# Nanobody variants against a Paenibacillus hydrolase

The target is a hydrolase from Paenibacillus, possibly a single domain of it: MDKRNYYVSVQSKTIMQDQGDAAYELEIEATPEEIIKLKELFEDVEYAEELTFSRAHFPGIPYHHDKENDAYDIYLKNVYQTLYSLGTDETKKHIQTMNVLD

The starting nanobody, numbered sequentially rather than by an antibody scheme: EVQLVESGGGLVQPGGSLRLSCAASGFPFRWAAMSWVRQAPGKGLEWVATINPFIDKADYVDSVKGRFTISRDNAKKSLYLQMNSLRAEDTAVYYCAKTNYPGSVSGIDYRGQGTLVTVSS

The predicted pose of the binder on its target:
């Protein structure tokens, strides 16, 4: 009943109702409650990014001892899993080609 | 150690129903996208259904929409598949899978040993 189209940029963590902006990656259909949940998942990613940025490490650091990078990967996957579930057929196909859920 | 143990398979007549269960352990179940996949005799894996861990939404392959229902119980770390109006083409080994890629068989992290469902007169 309350499903509406939204246009999402993962890079900027924005969710817009209007298609007119060219700065989006993915189209979804969602209820307001599902959008709130998606925003919460974006907040988790942003928090993990801040921790990772503050600890600036070379890529070769063993991943078993870098919990901030593990959290970022988990939270980012949570966002894409949810975008897949809410996505149009084209969005689902796009996410599949990105291999971000590996 | 990750374990996925399927149960509930068996022989059923066309039009019948079965409920599959999967007991999970060894990973954070509440945050995992979980899927059912199946393999018919002599064929490759086919994705059946996926349930998102963060919203109340499931996705199904078209051939089972309206007949199958995926669900989860985070407290019991269990995944379920209710299968109604079964058809001969549903005959397969059904696997519970932890996958990072809803809607396909790519990127399966783990799957169980499977439970056989046979739909036959």
């Amino acid at each position: 009943m309350d499903k509406r189209n939204y246009y999402v940029s993962v890079q900027s963590k924005t969710i817009m109702q209007d298609q007119g902006d060219a700065a989006y990656e993915l189209e979804i259909e969602a209820t307001p409650e599902e959008i709130i949940k998606l925003k919460e998942l974006f907040e988790d990613v942003e928090y993990a990014e801040e921790l990772t940025f503050s600890r600036a490490h070379f890529p070769g650091i063993p991943y078993h001892h870098d919990k901030e990078n593990d959290a970022y990967d988990i939270y980012l996957k949570n966002v894409y899993q949810t975008l897949y579930s809410l996505g149009t057929d084209e969005t689902k196909k796009h996410i599949q080609t990105m291999n971000v859920l590996d | 150690e990750v374990q996925l143990v399927e149960s509930g398979g068996g022989l059923v007549q066309p039009g019948g129903s079965l409920r599959l269960s999967c007991a999970a352990s060894g990973f954070p179940f509440r945050w995992a996208a979980m899927s059912w996949v199946r393999q018919a005799p002599g064929k490759g894996l086919e994705w059946v259904a996926t349930i998102n861990p963060f919203i109340d939404k499931a996705d199904y392959v078209d051939s089972v929409k309206g007949r199958f229902t995926i669900s989860r119980d985070n407290a019991k770390k269990s995944l379920y598949l209710q299968m109604n109006s079964l058809r001969a083409e549903d005959t397969a080994v059904y696997y519970c899978a932890k996958t990072n890629y809803p809607g396909s068989v790519s990127g399966i992290d783990y799957r169980g040993q499977g439970t056989l469902v046979t739909v036959s007169s």

All structures here are predictions, and every outcome is computed from their interfaces rather than measured.

## CDR2 and CDR3

What do the binder mutations Phe54→Ile in CDR2 and Thr99→Val, Tyr101→Arg and Ser104→Asp in CDR3 do to the starting design?

The modelled interface improves, and this variant becomes the current lead. The starting design has no reliable placement on the target. Now Arg101 forms a salt bridge with target Asp102, hydrogen-bonds to the backbone of target Gln96 and Met98, and rests against Gln96. Ile54 lies against target Leu41 and Asn78, while Val99 and Asp104 only graze the surface. Arginine's reach and charge seem well suited here, but this trial cannot apportion credit.

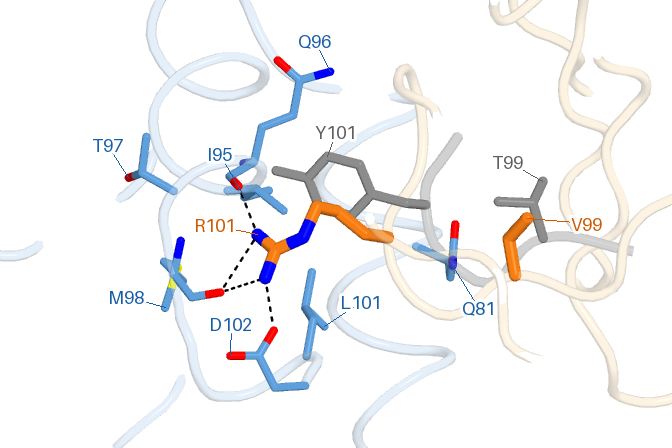
Tyr101→Arg and Thr99→Val near target Gln81, Gln96, Met98 and Asp102, with old side chains gray, new ones orange and target residues blue. Each close-up shows one of several predicted models, with close polar atoms joined by dashes; the text counts only contacts that most of the models share.

How does the current lead respond to Pro53→Ala, Asp59→Glu, Asn100→Gly and Pro102→Leu?

Its modelled interaction gets much weaker, so the mutations are dropped. In the lead, Asp59 pairs with target Lys92, Asn100 contacts target Lys77 and Gln81, and Pro102 sits against target Gln81 and Tyr84. The variant cannot be placed reliably. Removing two prolines and adding a glycine may leave both loops too flexible.

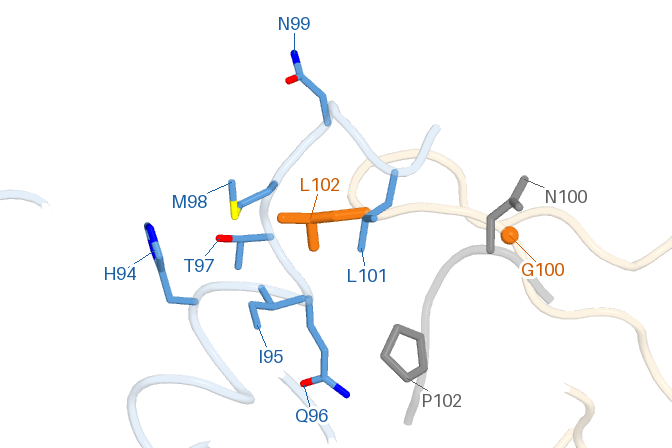
Pro102→Leu and Asn100→Gly, laid onto the lead's pose, with target Gln96, Met98 and Leu101.

What follows from Pro28→Asp in CDR1 together with Asn100→Pro, Arg101→Pro and Asp104→Gln?

By the model, this variant is far less likely to bind. Pro28 and Asp104 have little or no contact to lose. Proline, however, cannot reproduce Arg101's salt bridge, and consecutive prolines could distort the backbone through which Asn100 bonds to target Gln81. The lead stays.

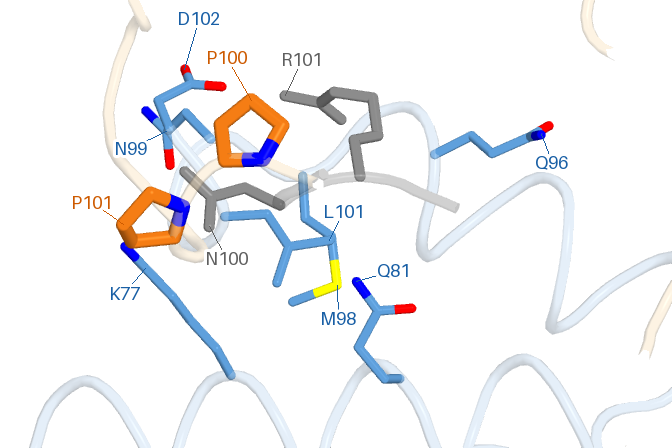
Arg101→Pro and Asn100→Pro, overlaid on the lead's pose, with target Lys77, Gln81, Gln96 and Asp102.

What does Ile54→Ser do on its own?

The modelled interface deteriorates sharply, and isoleucine stays. Ile54 covers Leu41 and Asn78 on the target's helices, whereas the serine variant finds no dependable pose. A small polar side chain probably cannot supply the nonpolar surface that this patch favors.

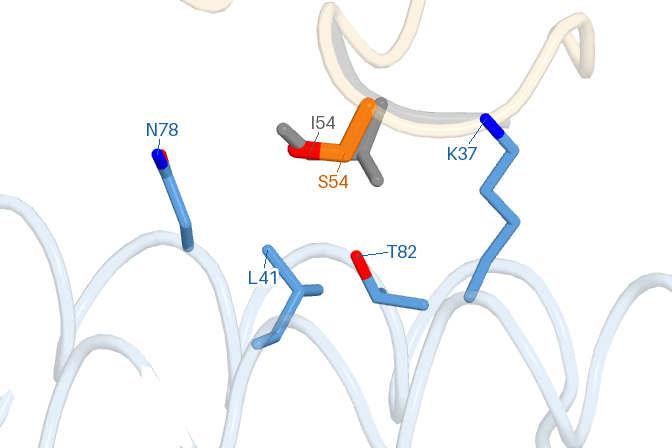
Ile54→Ser beside target Lys37, Leu41, Asn78 and Thr82.

## CDR1 and its neighboring loops

How does a variant with Pro28→Ile, Trp31→Tyr and Ala33→Trp in CDR1, plus Arg101→Tyr, compare?

The modelled interaction gets weaker, and the lead is unchanged. In the lead, Trp31 bonds through its backbone to target Asn78, and Ala33 meets target Gln81. Tryptophan may crowd position 33, and tyrosine lacks the charge that pairs Arg101 with target Asp102. Without a trustworthy pose, neither explanation can be singled out.

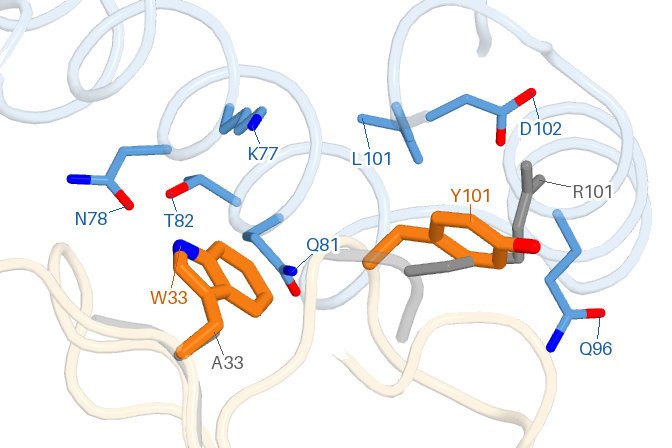
Arg101→Tyr and Ala33→Trp, laid onto the lead's pose, with target Asn78, Gln81, Gln96 and Asp102.

What happens with Gly103→Leu and Tyr110→Ala in CDR3?

Binding becomes less likely, by the model, and the pair is set aside. Gly103 makes a backbone hydrogen bond to target Gln96, which a bulky leucine might disturb. Tyr110 has no consistent target contact but could support the loop, so either mutation may be responsible.

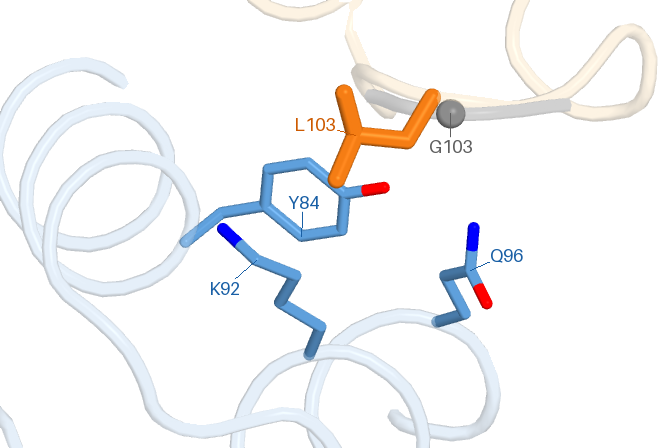
Gly103→Leu, overlaid on the lead's pose, with target Tyr84, Lys92 and Gln96.

Do Lys57→His in CDR2 and Asn100→Gly in CDR3 help or hurt?

The modelled interface deteriorates greatly, so neither is kept. Lys57 sits near the like-charged target Lys3, but it also lies along target Ser85 and Leu86. Any relief from repulsion may be outweighed by poorer packing there, or by glycine loosening CDR3 beside target Lys77 and Gln81.

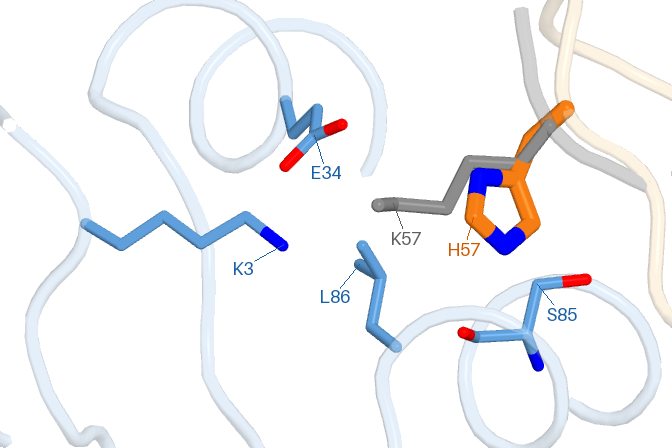
Lys57→His, laid onto the lead's pose, with target Lys3, Glu34, Ser85 and Leu86.

What comes of combining Ala33→Leu with Val99→Thr?

The modelled interaction gets stronger, making this the current lead. Leu33 rests on target Gln81 as alanine does, and Thr99, the starting residue, brushes it as lightly as valine. Elsewhere, Trp31 loses its backbone bond to target Asn78, and Asn100 its packing against target Lys77. Leucine may fill the space better, but the contacts do not explain the gain.

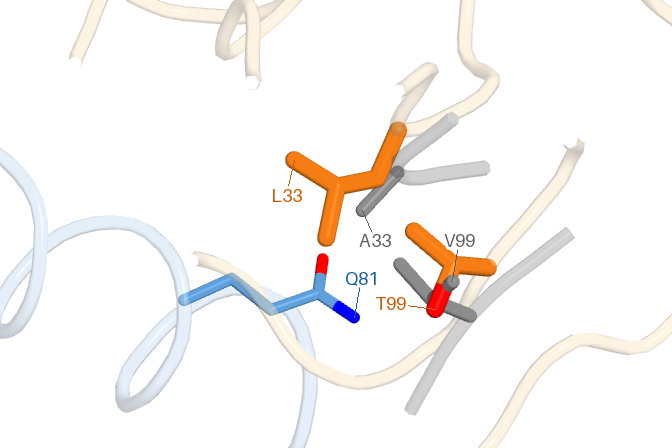
Ala33→Leu and Val99→Thr beside target Gln81.

## The target's helices and the adjoining loop

How does Ile54→Phe fare alone?

The modelled interface improves, and the variant takes over as the current lead. Phe54, also a starting residue, meets the same target Leu41 and Asn78, while binder Lys57 picks up packing against target Leu86. Phenylalanine outranks isoleucine here, and isoleucine outranks serine in the earlier lead, suggesting that this patch favors a broad hydrophobic side chain.

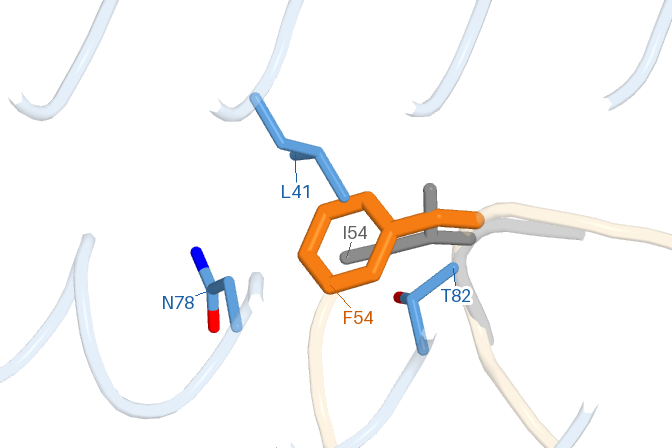
Ile54→Phe beside target Leu41, Asn78 and Thr82.

What is the effect of Phe54→Pro, Asp59→Asn, Asn100→Asp and Gly103→Ala?

The model makes binding far less likely, and the lead holds. Proline removes the ring that covers target Leu41, while neutral Asn59 cannot form a salt bridge with target Lys92. The CDR3 mutations alter residues whose backbones bond to target Gln81 and Gln96. Any of these could contribute.

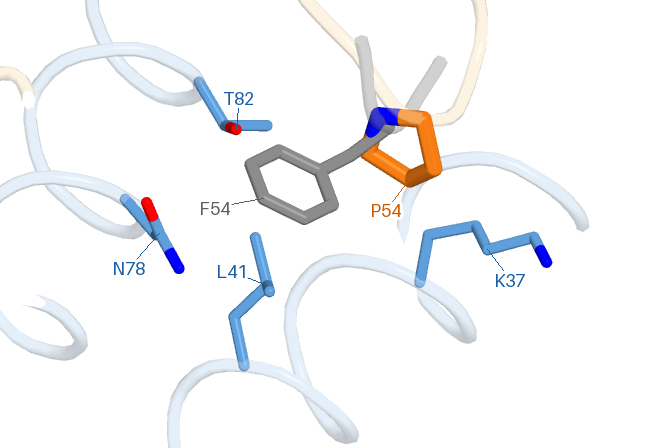
Phe54→Pro, overlaid on the lead's pose, with target Lys37, Leu41, Asn78 and Thr82.

Within CDR3, what do Asn100→Val, Arg101→Ser, Gly103→Asp and Asp104→Asn do?

They greatly weaken the modelled interaction and are not carried forward. In this lead, Arg101 leans on target Leu101 while bonding to target Gln96, Met98 and Asp102. Serine is uncharged and probably too short to span those partners. Aspartate at binder position 103 may also strain a backbone shape that suits glycine.

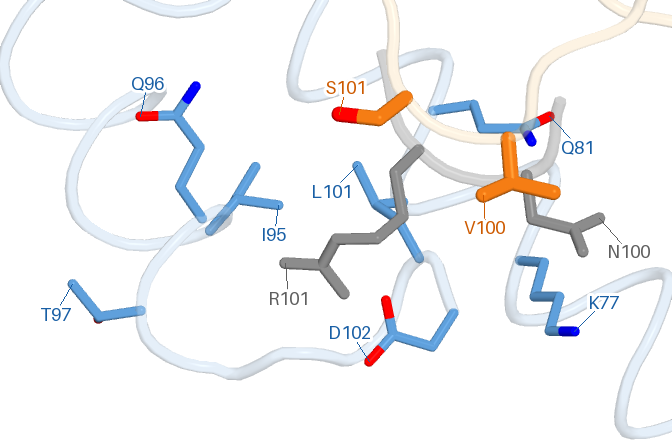
Arg101→Ser and Asn100→Val near target Lys77, Gln81, Gln96, Leu101 and Asp102.

Where do Leu33→Val, Phe54→Pro, Thr99→Asn and Gly103→Pro leave the design?

Its modelled interface is much poorer, so the lead remains. The side chains facing target Gln81 and Leu41, at binder positions 33 and 54, both shrink. Proline also restricts the backbone and lacks an amide hydrogen, which could disrupt the bond Gly103 makes to target Gln96. No reliable pose is available to separate these effects.

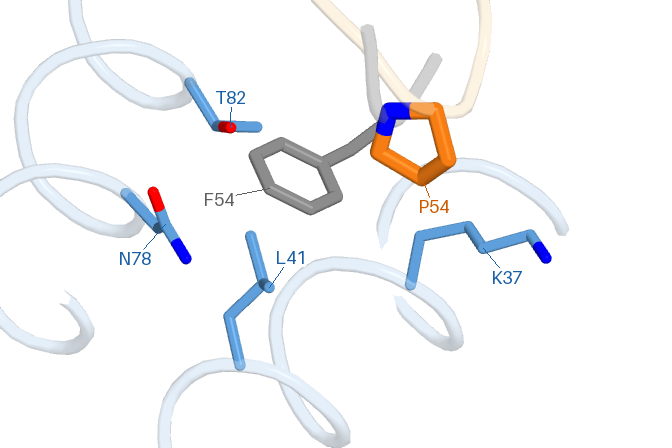
Phe54→Pro, laid onto the lead's pose, beside target Leu41 and Asn78.

What about Phe54→Asn, Asp59→Gly, Pro102→Asp and Gly103→Glu?

This variant is far less likely to bind, by the model, and is dropped. Polar side chains replace the binder's Phe54 and Pro102, whose rings lie against the target's helices. Gly59 has no side chain to reach target Tyr84 or Lys92. Reduced packing and a missing salt bridge plausibly add up.

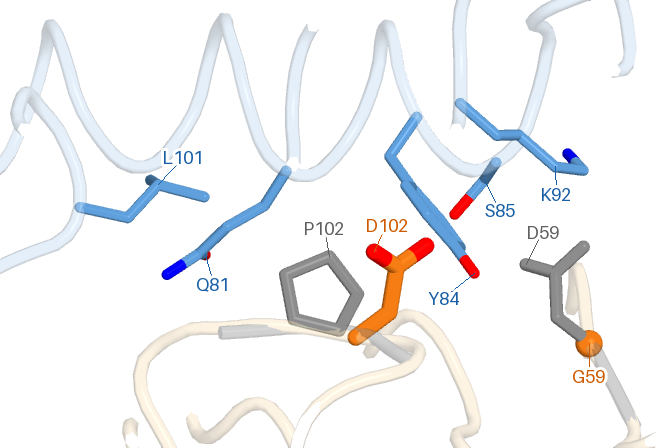
Pro102→Asp and Asp59→Gly, overlaid on the lead's pose, with target Gln81, Tyr84, Ser85 and Lys92.

## Around the target's C-terminal end

What does Arg101→Tyr do by itself?

The modelled interaction gets much weaker, and arginine is retained. Tyrosine still makes contact, lying against target Tyr84, Gln96 and Leu101 and hydrogen-bonding to target Asp102. Gone, however, are the salt bridge and the bonds to the backbone of target Gln96 and Met98.

Other contacts shift too. Binder Asp56 gains a salt bridge with target Lys37, and binder Asp59 and Asn100 gain hydrogen bonds to target Ser85 and Lys77, respectively. Meanwhile, binder Asn52 and Lys57 lose their hold on Ser85. The new contacts apparently cannot make up for these losses, and the single mutation shows how much the prediction depends on position 101.

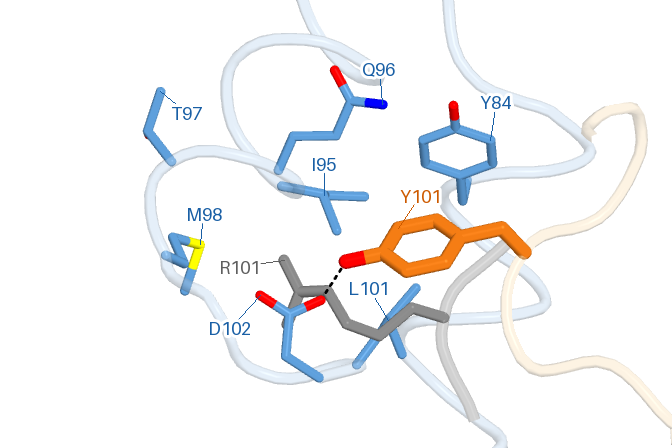
Arg101→Tyr among target Tyr84, Gln96, Met98, Leu101 and Asp102.

How do Phe54→Pro and Arg101→Gly act together?

The modelled interface deteriorates severely, leaving the lead in place. The variant gives up both the aromatic ring at target Leu41 and the positive charge at target Asp102. Losing its grip on two separate parts of the site may be why it has no convincing pose.

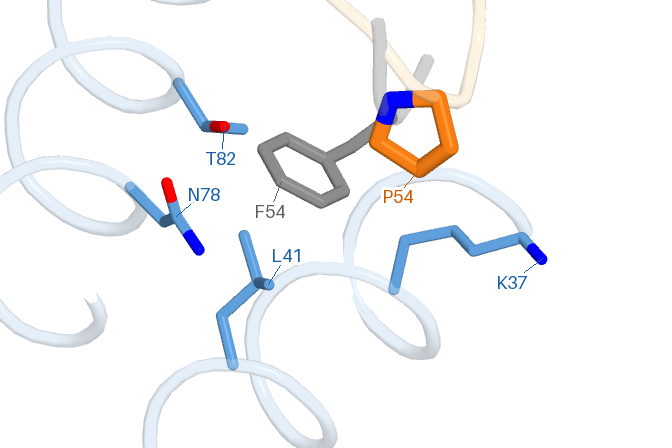
Phe54→Pro, set onto the lead's pose, near target Lys37, Leu41, Asn78 and Thr82.

What results from Leu33→Phe, Asp59→Gly, Arg101→Ser and Asp104→Glu?

Binding is much less likely, according to the model, and none is kept. The side chains that pair with target Lys92 and Asp102 are both removed, a plausible cause. Phe33 might also crowd target Gln81, whereas Asp104 has only a glancing contact with target Gln96 to lose.

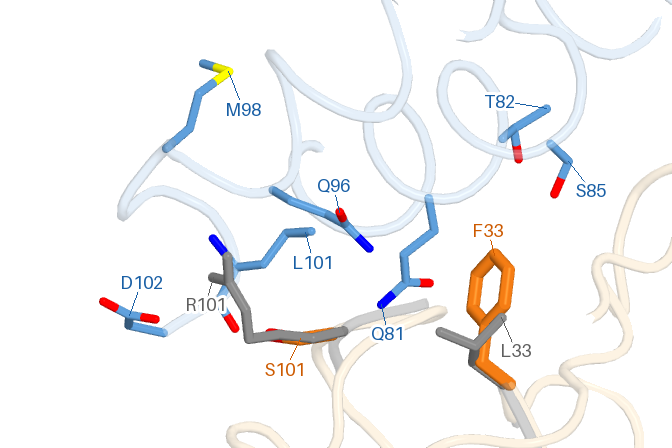
Arg101→Ser and Leu33→Phe, laid onto the lead's pose, with target Gln81, Gln96, Met98 and Asp102.

How does the design fare with Leu33→Trp, Asn52→Ser, Arg101→Gly and Asp104→Arg?

The modelled interaction becomes far weaker, and the lead stands. Asn52 in CDR2 hydrogen-bonds to target Thr82, Ser85 and the backbone of Gln81, a network that the shorter serine is unlikely to maintain. Arg101's side chain disappears too, and Trp33 adds bulk beside target Gln81, so no single mutation can be blamed.

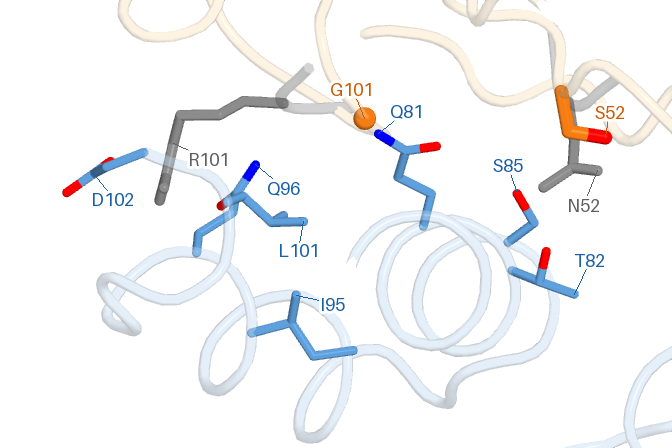
Arg101→Gly and Asn52→Ser, overlaid on the lead's pose, with target Gln81, Thr82, Ser85, Gln96 and Asp102.

## The whole interface

The best design overall is the lead from the Ile54→Phe trial: EVQLVESGGGLVQPGGSLRLSCAASGFPFRWALMSWVRQAPGKGLEWVATINPFIDKADYVDSVKGRFTISRDNAKKSLYLQMNSLRAEDTAVYYCAKTNRPGDVSGIDYRGQGTLVTVSS

It differs from the start by Ala33→Leu, Tyr101→Arg and Ser104→Asp. By the model it is far more likely to bind than the start, although confidence in its predicted interface is moderate.

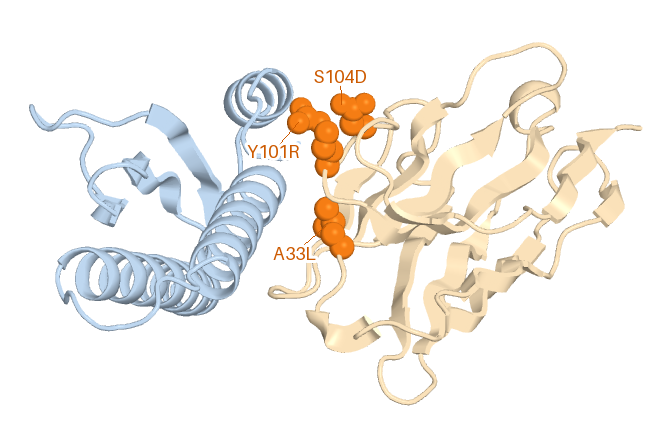
The final complex, with the target pale blue, the binder pale orange and the side chains that differ from the start as orange spheres.

The predictions most clearly favor two binder features, each tested by single mutations. One is arginine at 101, which offers a positive charge to target Asp102 and hydrogen bonds to the nearby backbone. The other is a large hydrophobic residue at 54, against target Leu41 and Asn78, where phenylalanine is the best of those tried.

Support for the rest comes from contacts and combined mutations. In CDR2, the favored design has a hydrogen-bonding Asn52, an acidic Asp59 facing target Lys92, and a basic Lys57 paired with target Glu34. Its hydrophobic Ile55, never varied, nestles among target Glu34, Lys37, Thr82 and Leu86. In CDR1, the medium-sized Leu33 rests on target Gln81. In CDR3, Asn100 and Gly103 supply backbone hydrogen bonds, and Pro102 fits against target Gln81 and Tyr84.

The predictions disfavor a small polar residue at binder position 54 and the loss of arginine at 101. More tentatively, they argue against aromatic bulk at 33, replacing Asn52 or Asp59, and mutations that could reshape the backbone from Asn100 to Gly103.